Designing a nanobody against a META domain-containing protein

One phenylalanine stands out in the site discussed here, because it is the only aromatic residue in it. It sits on a helix of a META domain-containing protein from Rhodobacterales, with nonpolar neighbors on the helix and a mixed, partly charged loop nearby. The binder is a nanobody, a single antibody domain that grips with three loops, CDR1, CDR2 and CDR3. Both chains are numbered sequentially from their first residue.

Target sequence: MLRMTLALAILSLPHCGKDETLASYGASGATWQLHSINDQPLGAPVTLQIDGDGKLSGIAPCNSYTATVSVPYPWFEIKDLTATRASCALLEAEGTYFAALLAMTQSEVSGSTLILRTDAGSEMVFKAVE

Starting nanobody sequence: EVQLVESGGGLVQTGGSLRLSCTASGSLDDFLLVGWYRQVPGTQYELVAGILNGGATLYEDSVKGRFTISRDNAKNTLYLQMNSLKPEDTGMYYCAGGVSTDTRDSWGQGTQVTVSS

The phenylalanine is Phe98. Ala99 and Leu102 lie beside it on the helix, with Glu92, Glu94 and Gly95 toward the helix's start. The loop contributes Asp80, Leu81, Thr82, Ala83 and Arg85, and Lys79 sits at the end of the strand before it. Every structure and every outcome below came from a computer model, and nothing was measured. Each variant was compared with the incumbent, the best design up to that point, which at first was the starting nanobody.

1. The first variant carried D102K, in CDR3. It was much less likely to bind, by the model, and the incumbent stayed. Asp102 had rested against the target's Lys79 and Asp80, and its side chain hydrogen-bonded to the backbone of Asp80, despite the like charge of that residue. With lysine, the model found no pose it trusted. Lysine removes the charge clash with Asp80 but is longer and brings its own positive charge close to Lys79, which may be why the swap failed.

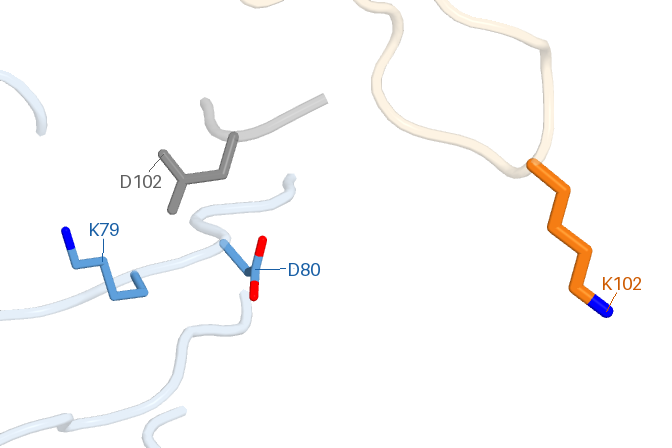
D102K laid onto the earlier design's pose, with the old side chain gray, the new one orange, and the target's Lys79 and Asp80 blue. These views use one predicted model apiece and draw its polar contacts as dashes; the text counts only contacts that most of the models share.

2. Next came L32N, in CDR1. Computed binding went down sharply, so the incumbent was kept. Leu32 had packed against the target's Leu81 and Phe98, two nonpolar side chains. Asparagine is similar in size but polar, and the model no longer settled on a reliable arrangement. The likely reason is that a polar group is a poor partner for that greasy pair.

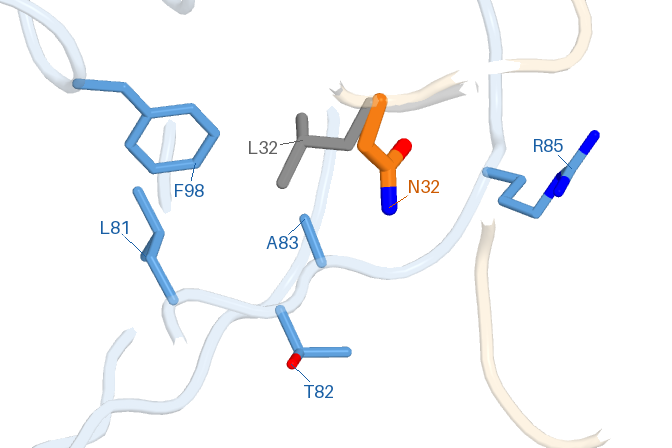
L32N laid onto the earlier design's pose, with the target's Leu81, Thr82, Ala83, Arg85 and Phe98.

3. Two mutations arrived together: F31Y in CDR1 and A56I in CDR2. The pair ranked better and became the incumbent. Phe31 had only grazed the target's Arg85, and Tyr31 made no lasting contact. Ala56 had lain against Gly95, and Ile56 did the same with a larger nonpolar side chain. Ser100 of the binder also came to rest on Asp80. The added bulk at position 56 may have helped, but the variant could not separate the two mutations.

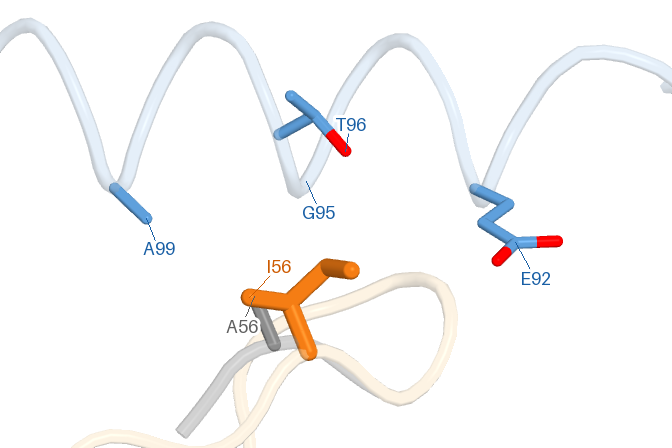
A56I, with the target's Glu92, Gly95, Thr96 and Ala99.

4. The following variant changed the same two positions, with Y31F and I56S. It ranked worse than the incumbent, which kept its place. Position 31 had no steady contact with the target before or after. At position 56, serine stayed against Gly95 and its side chain gained hydrogen bonds to the backbone of Gly95 and Thr96. Those new bonds did not make up for what was lost, perhaps including isoleucine's nonpolar bulk, though the two mutations again came as a pair.

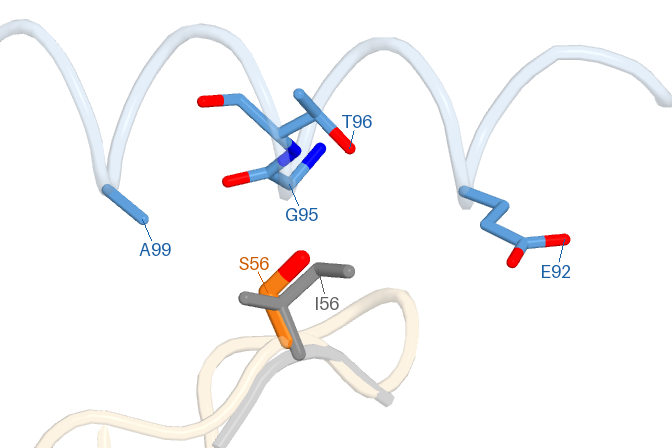
I56S, with the target's Glu92, Gly95, Thr96 and Ala99.

5. T101V, in CDR3, was the next mutation. Predicted affinity decreased, and the incumbent was retained. Thr101 had paired with the target's Leu81 backbone to backbone, bonded to that backbone again through its side chain, and packed on Leu81 and Leu102. Valine, almost the same size, kept the packing and the backbone pairing but lost the side-chain bond. Ser100 picked up a similar bond to Leu81, while Asp102 lost its contact with Lys79. The missing hydroxyl is the simplest explanation.

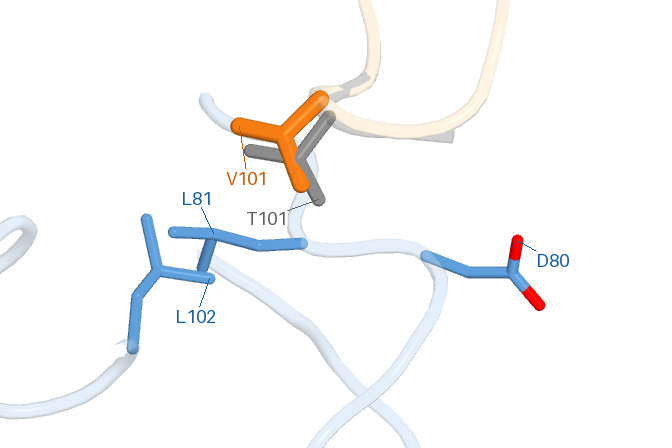
T101V, with the target's Asp80, Leu81 and Leu102.

6. G54F put a large aromatic ring in CDR2. The variant ranked far worse, and the incumbent stood. Gly54 had merely skimmed the target's Leu91 and Glu92. Phe54 packed on Arg85 and Leu91, and the binder's Asn53 gained a hydrogen bond to Arg85, yet Leu58 lost its hold on Ala99. On contacts alone, so large a drop is hard to explain; the ring's size may have strained the fit around it.

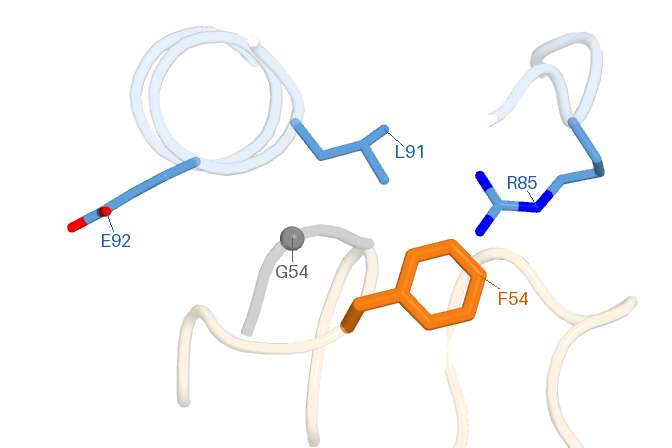
G54F, with the target's Arg85, Leu91 and Glu92.

7. At position 32 of CDR1, L32A was tried. By the model it was far less likely to bind, and the incumbent did not change. Leucine's contacts were those on the target's Leu81 and Phe98, and with alanine no dependable pose emerged. Alanine is nonpolar, as leucine is, but much smaller. Taken with the asparagine result, this suggests that the position needs both bulk and nonpolar character.

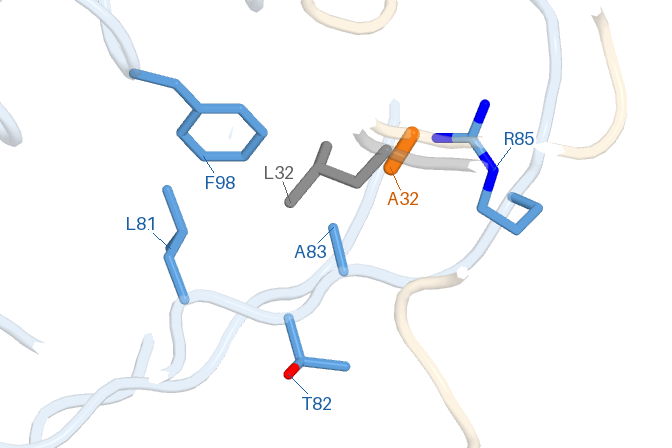
L32A laid onto the earlier design's pose, with the target's Leu81, Thr82, Ala83, Arg85 and Phe98.

8. T101F returned to the CDR3 threonine. Computed binding fell steeply, leaving the incumbent in place. Threonine's two bonds to the backbone of the target's Leu81, and its packing on Leu81 and Leu102, were replaced by no pose the model could stand behind. Phenylalanine lacks the hydroxyl, as valine did, but is also far larger. Since valine cost less, size probably added to the damage.

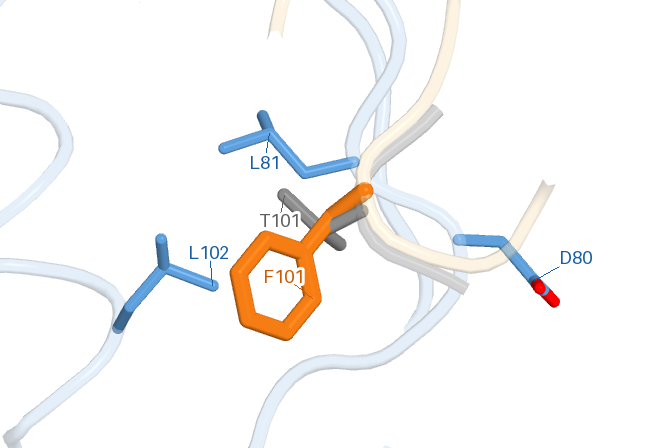
T101F laid out with the target's Asp80, Leu81 and Leu102.

9. This variant combined N53S and L58K, both in CDR2. It ranked level with the incumbent, which was therefore not replaced. Asn53 had packed on the target's Leu91 and hydrogen-bonded to Glu94; Ser53 only packed on Glu94. Leu58 had rested on Ala99, whereas Lys58 just brushed Leu102. Leu32 meanwhile gained contact with Thr82. Small losses and gains may have cancelled out, but the pair does not show what either mutation did alone.

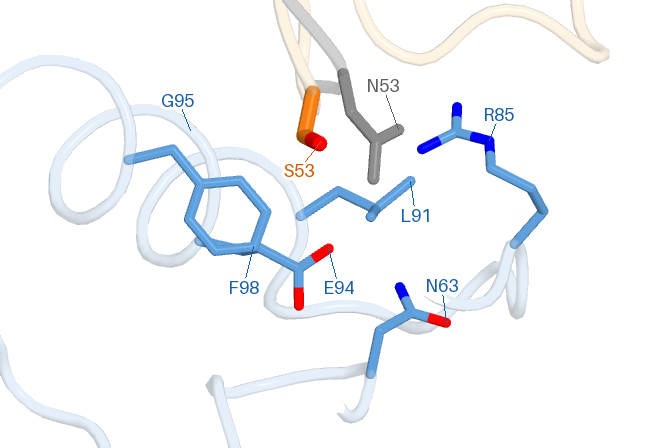
N53S, with the target's Asn63, Arg85, Leu91, Glu94, Gly95 and Phe98.

10. G55S was a small change in CDR2. It ranked better and became the new incumbent. Gly55 had no steady contact with the target, and Ser55 made only light contact with Leu91 and Glu92. Elsewhere, Leu32 spread onto Thr82, Ala83 and Arg85, while Leu58 let go of Ala99 and Ser100 of Asp80. A small polar side chain is at least compatible with a spot beside a charged glutamate, though the contacts do not fully account for the gain.

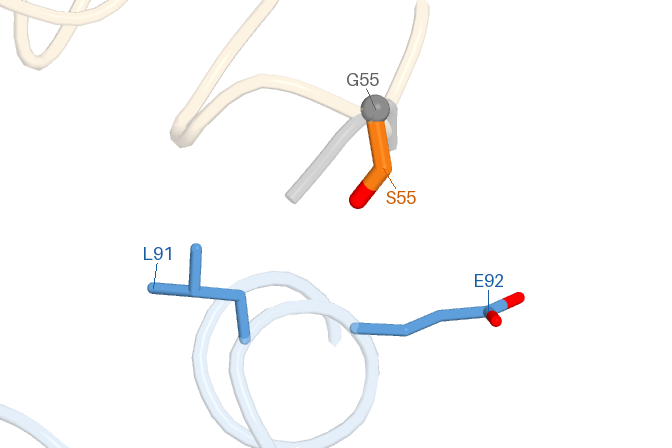
G55S, with the target's Leu91 and Glu92.

11. L52S in CDR2 and S100H in CDR3 were made together. Predicted affinity decreased greatly, and the incumbent remained. Leu52 had packed on the target's Phe98, Ala99 and Leu102, while Ser100 had lightly touched Asp80, Leu81 and Thr82. The model gave no trustworthy pose for the double variant. Losing a nonpolar side chain from the helix patch is a plausible cause, but histidine could have contributed.

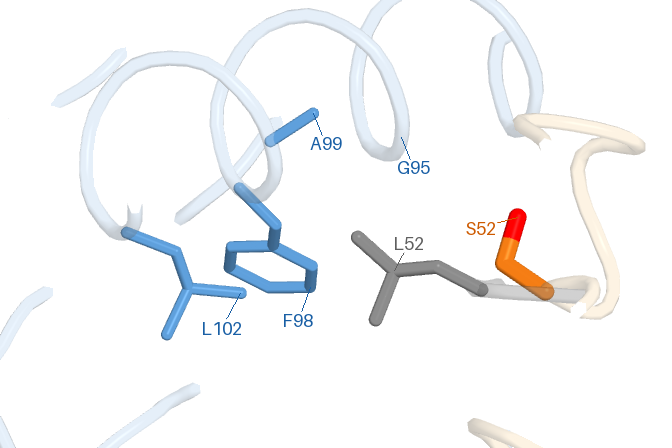
L52S laid onto the earlier design's pose, with the target's Gly95, Phe98, Ala99 and Leu102.

12. R104P lay in CDR3, away from the target. The variant was more likely to bind, by the model, and took over as the incumbent. Neither Arg104 nor Pro104 made any steady contact with the target, so the contacts offer no explanation. Proline is uncharged and more rigid than arginine, and either property might matter indirectly.

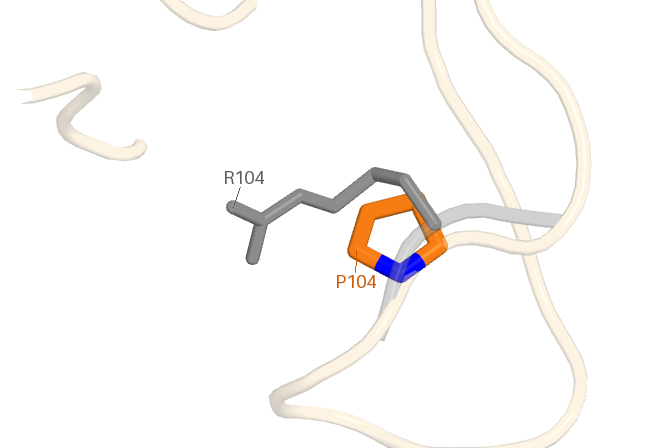
R104P, with no target residue close enough to be drawn.

13. L52D placed a negative charge in CDR2. It ranked far worse, and the incumbent held. Leucine's packing on the target's Phe98, Ala99 and Leu102 gave way to a complex the model could not place with any certainty. A charged side chain facing three nonpolar residues is the probable trouble.

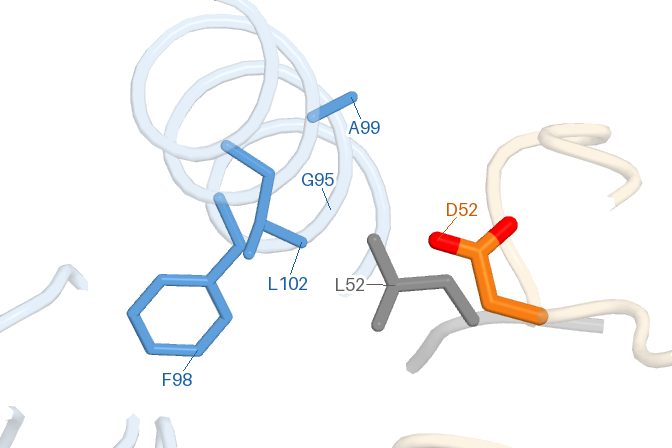
L52D, with the target's Gly95, Phe98, Ala99 and Leu102.

14. T101Q tested a longer polar side chain in CDR3. Computed binding dropped a long way, and the incumbent was kept. Thr101 still had its backbone pairing and its side-chain bond to the backbone of the target's Leu81, and it packed on Leu81. For glutamine, no convincing pose was found. Glutamine can form hydrogen bonds too, so its extra length is the likelier problem, in line with the phenylalanine result.

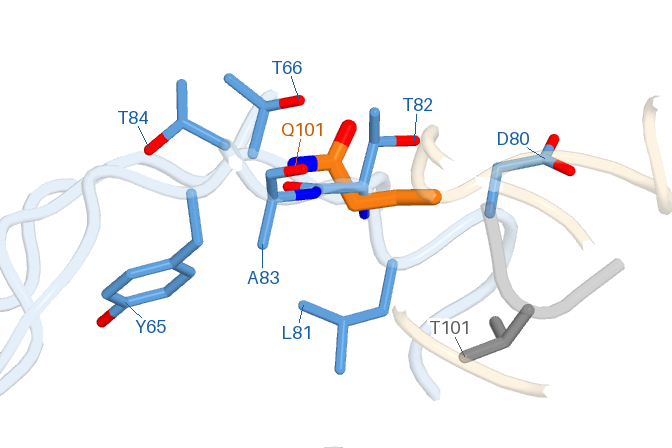
T101Q laid onto the earlier design's pose, with the target's Tyr65, Thr66, Asp80, Leu81, Thr82, Ala83 and Thr84.

15. With S100K, CDR3 gained a long, positively charged side chain. The variant ranked worse, and the incumbent was unchanged. Ser100 had made light contact with the target's Asp80, Leu81 and Thr82, and Lys100 packed on Thr82 instead. Lysine might have been expected to favor nearby Asp80, but no such contact appeared. The contacts leave the decline unexplained.

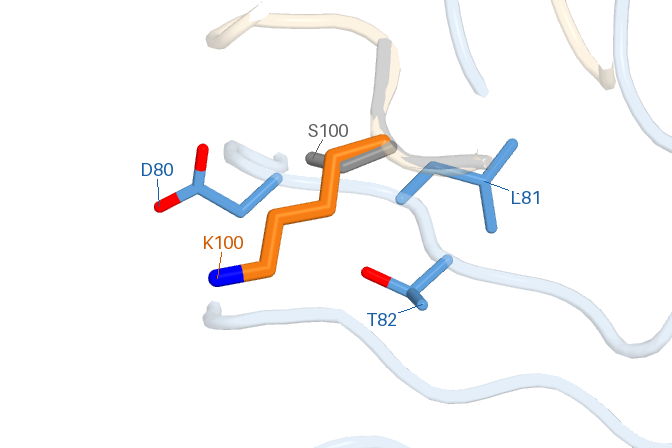
S100K, with the target's Asp80, Leu81 and Thr82.

16. L52S was now made by itself. It was much less likely to bind, by the model, and the incumbent stayed. Again the packing on the target's Phe98, Ala99 and Leu102 was replaced by no reliable pose. This mutation alone was therefore enough for a large predicted loss, probably because serine is small and polar. What histidine did at position 100 in the earlier double variant remains unknown.

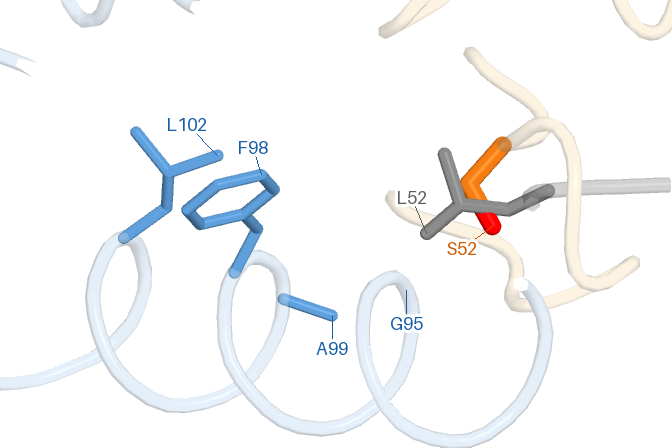
L52S, with the target's Gly95, Phe98, Ala99 and Leu102.

17. L52F swapped one nonpolar side chain for another in CDR2. Predicted affinity decreased strongly, and the incumbent was not displaced. Leucine had packed on the target's Phe98, Ala99 and Leu102; for phenylalanine, the model reached no firm pose. Because the replacement is also nonpolar, its larger, aromatic shape is the likely obstacle.

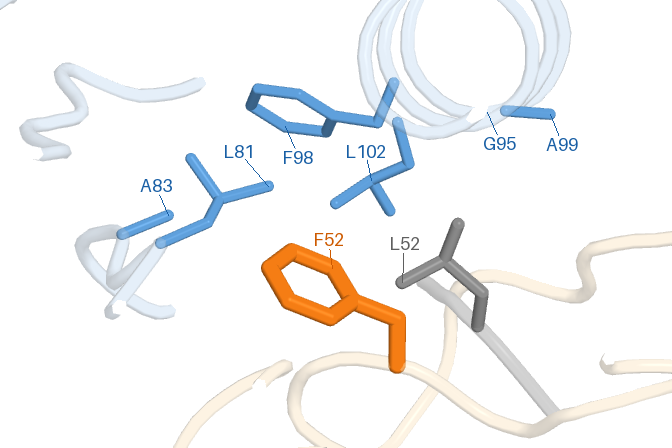
L52F, with the target's Leu81, Ala83, Gly95, Phe98, Ala99 and Leu102.

The best design overall was thus the starting nanobody with F31Y, A56I, G55S and R104P, and it ranked far better than the start.

Final nanobody sequence: EVQLVESGGGLVQTGGSLRLSCTASGSLDDYLLVGWYRQVPGTQYELVAGILNGSITLYEDSVKGRFTISRDNAKNTLYLQMNSLKPEDTGMYYCAGGVSTDTPDSWGQGTQVTVSS

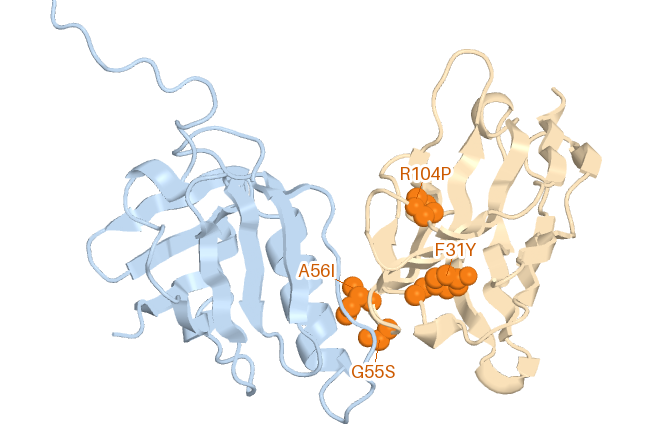
The whole final complex, with the target pale blue, the binder pale orange, and the side chains that differ from the start shown as orange spheres.

What does this target want from a binder? The predictions favor leucine at positions 32 and 52, where it covers Phe98 together with Leu81 on one side and with Ala99 and Leu102 on the other. At 32, a polar or a smaller side chain did badly; at 52, so did small polar, charged and larger aromatic ones. Position 101 favored threonine, compact and able to bond to the backbone of Leu81. Valine cost something there, and the bulkier phenylalanine and glutamine cost far more. At position 102, aspartate's bond to the backbone of Asp80 is worth keeping, since lysine, the only alternative tried, did badly.

Around Gly95, isoleucine at 56 looks favorable, but it was only ever changed along with position 31. Serine at 55 was favored, while a large ring next door at 54 was not. Serine at 100 was preferred to lysine. Asn53 ended with predicted hydrogen bonds to Arg85, Glu94 and the backbone of Leu91, although serine there, paired with L58K, made no clear difference. Proline at 104 helped for reasons the contacts do not show. In short, the model favors fitted nonpolar side chains on the helix, a compact hydrogen-bonding residue at Leu81, and no oversized side chains at positions 52, 54 and 101.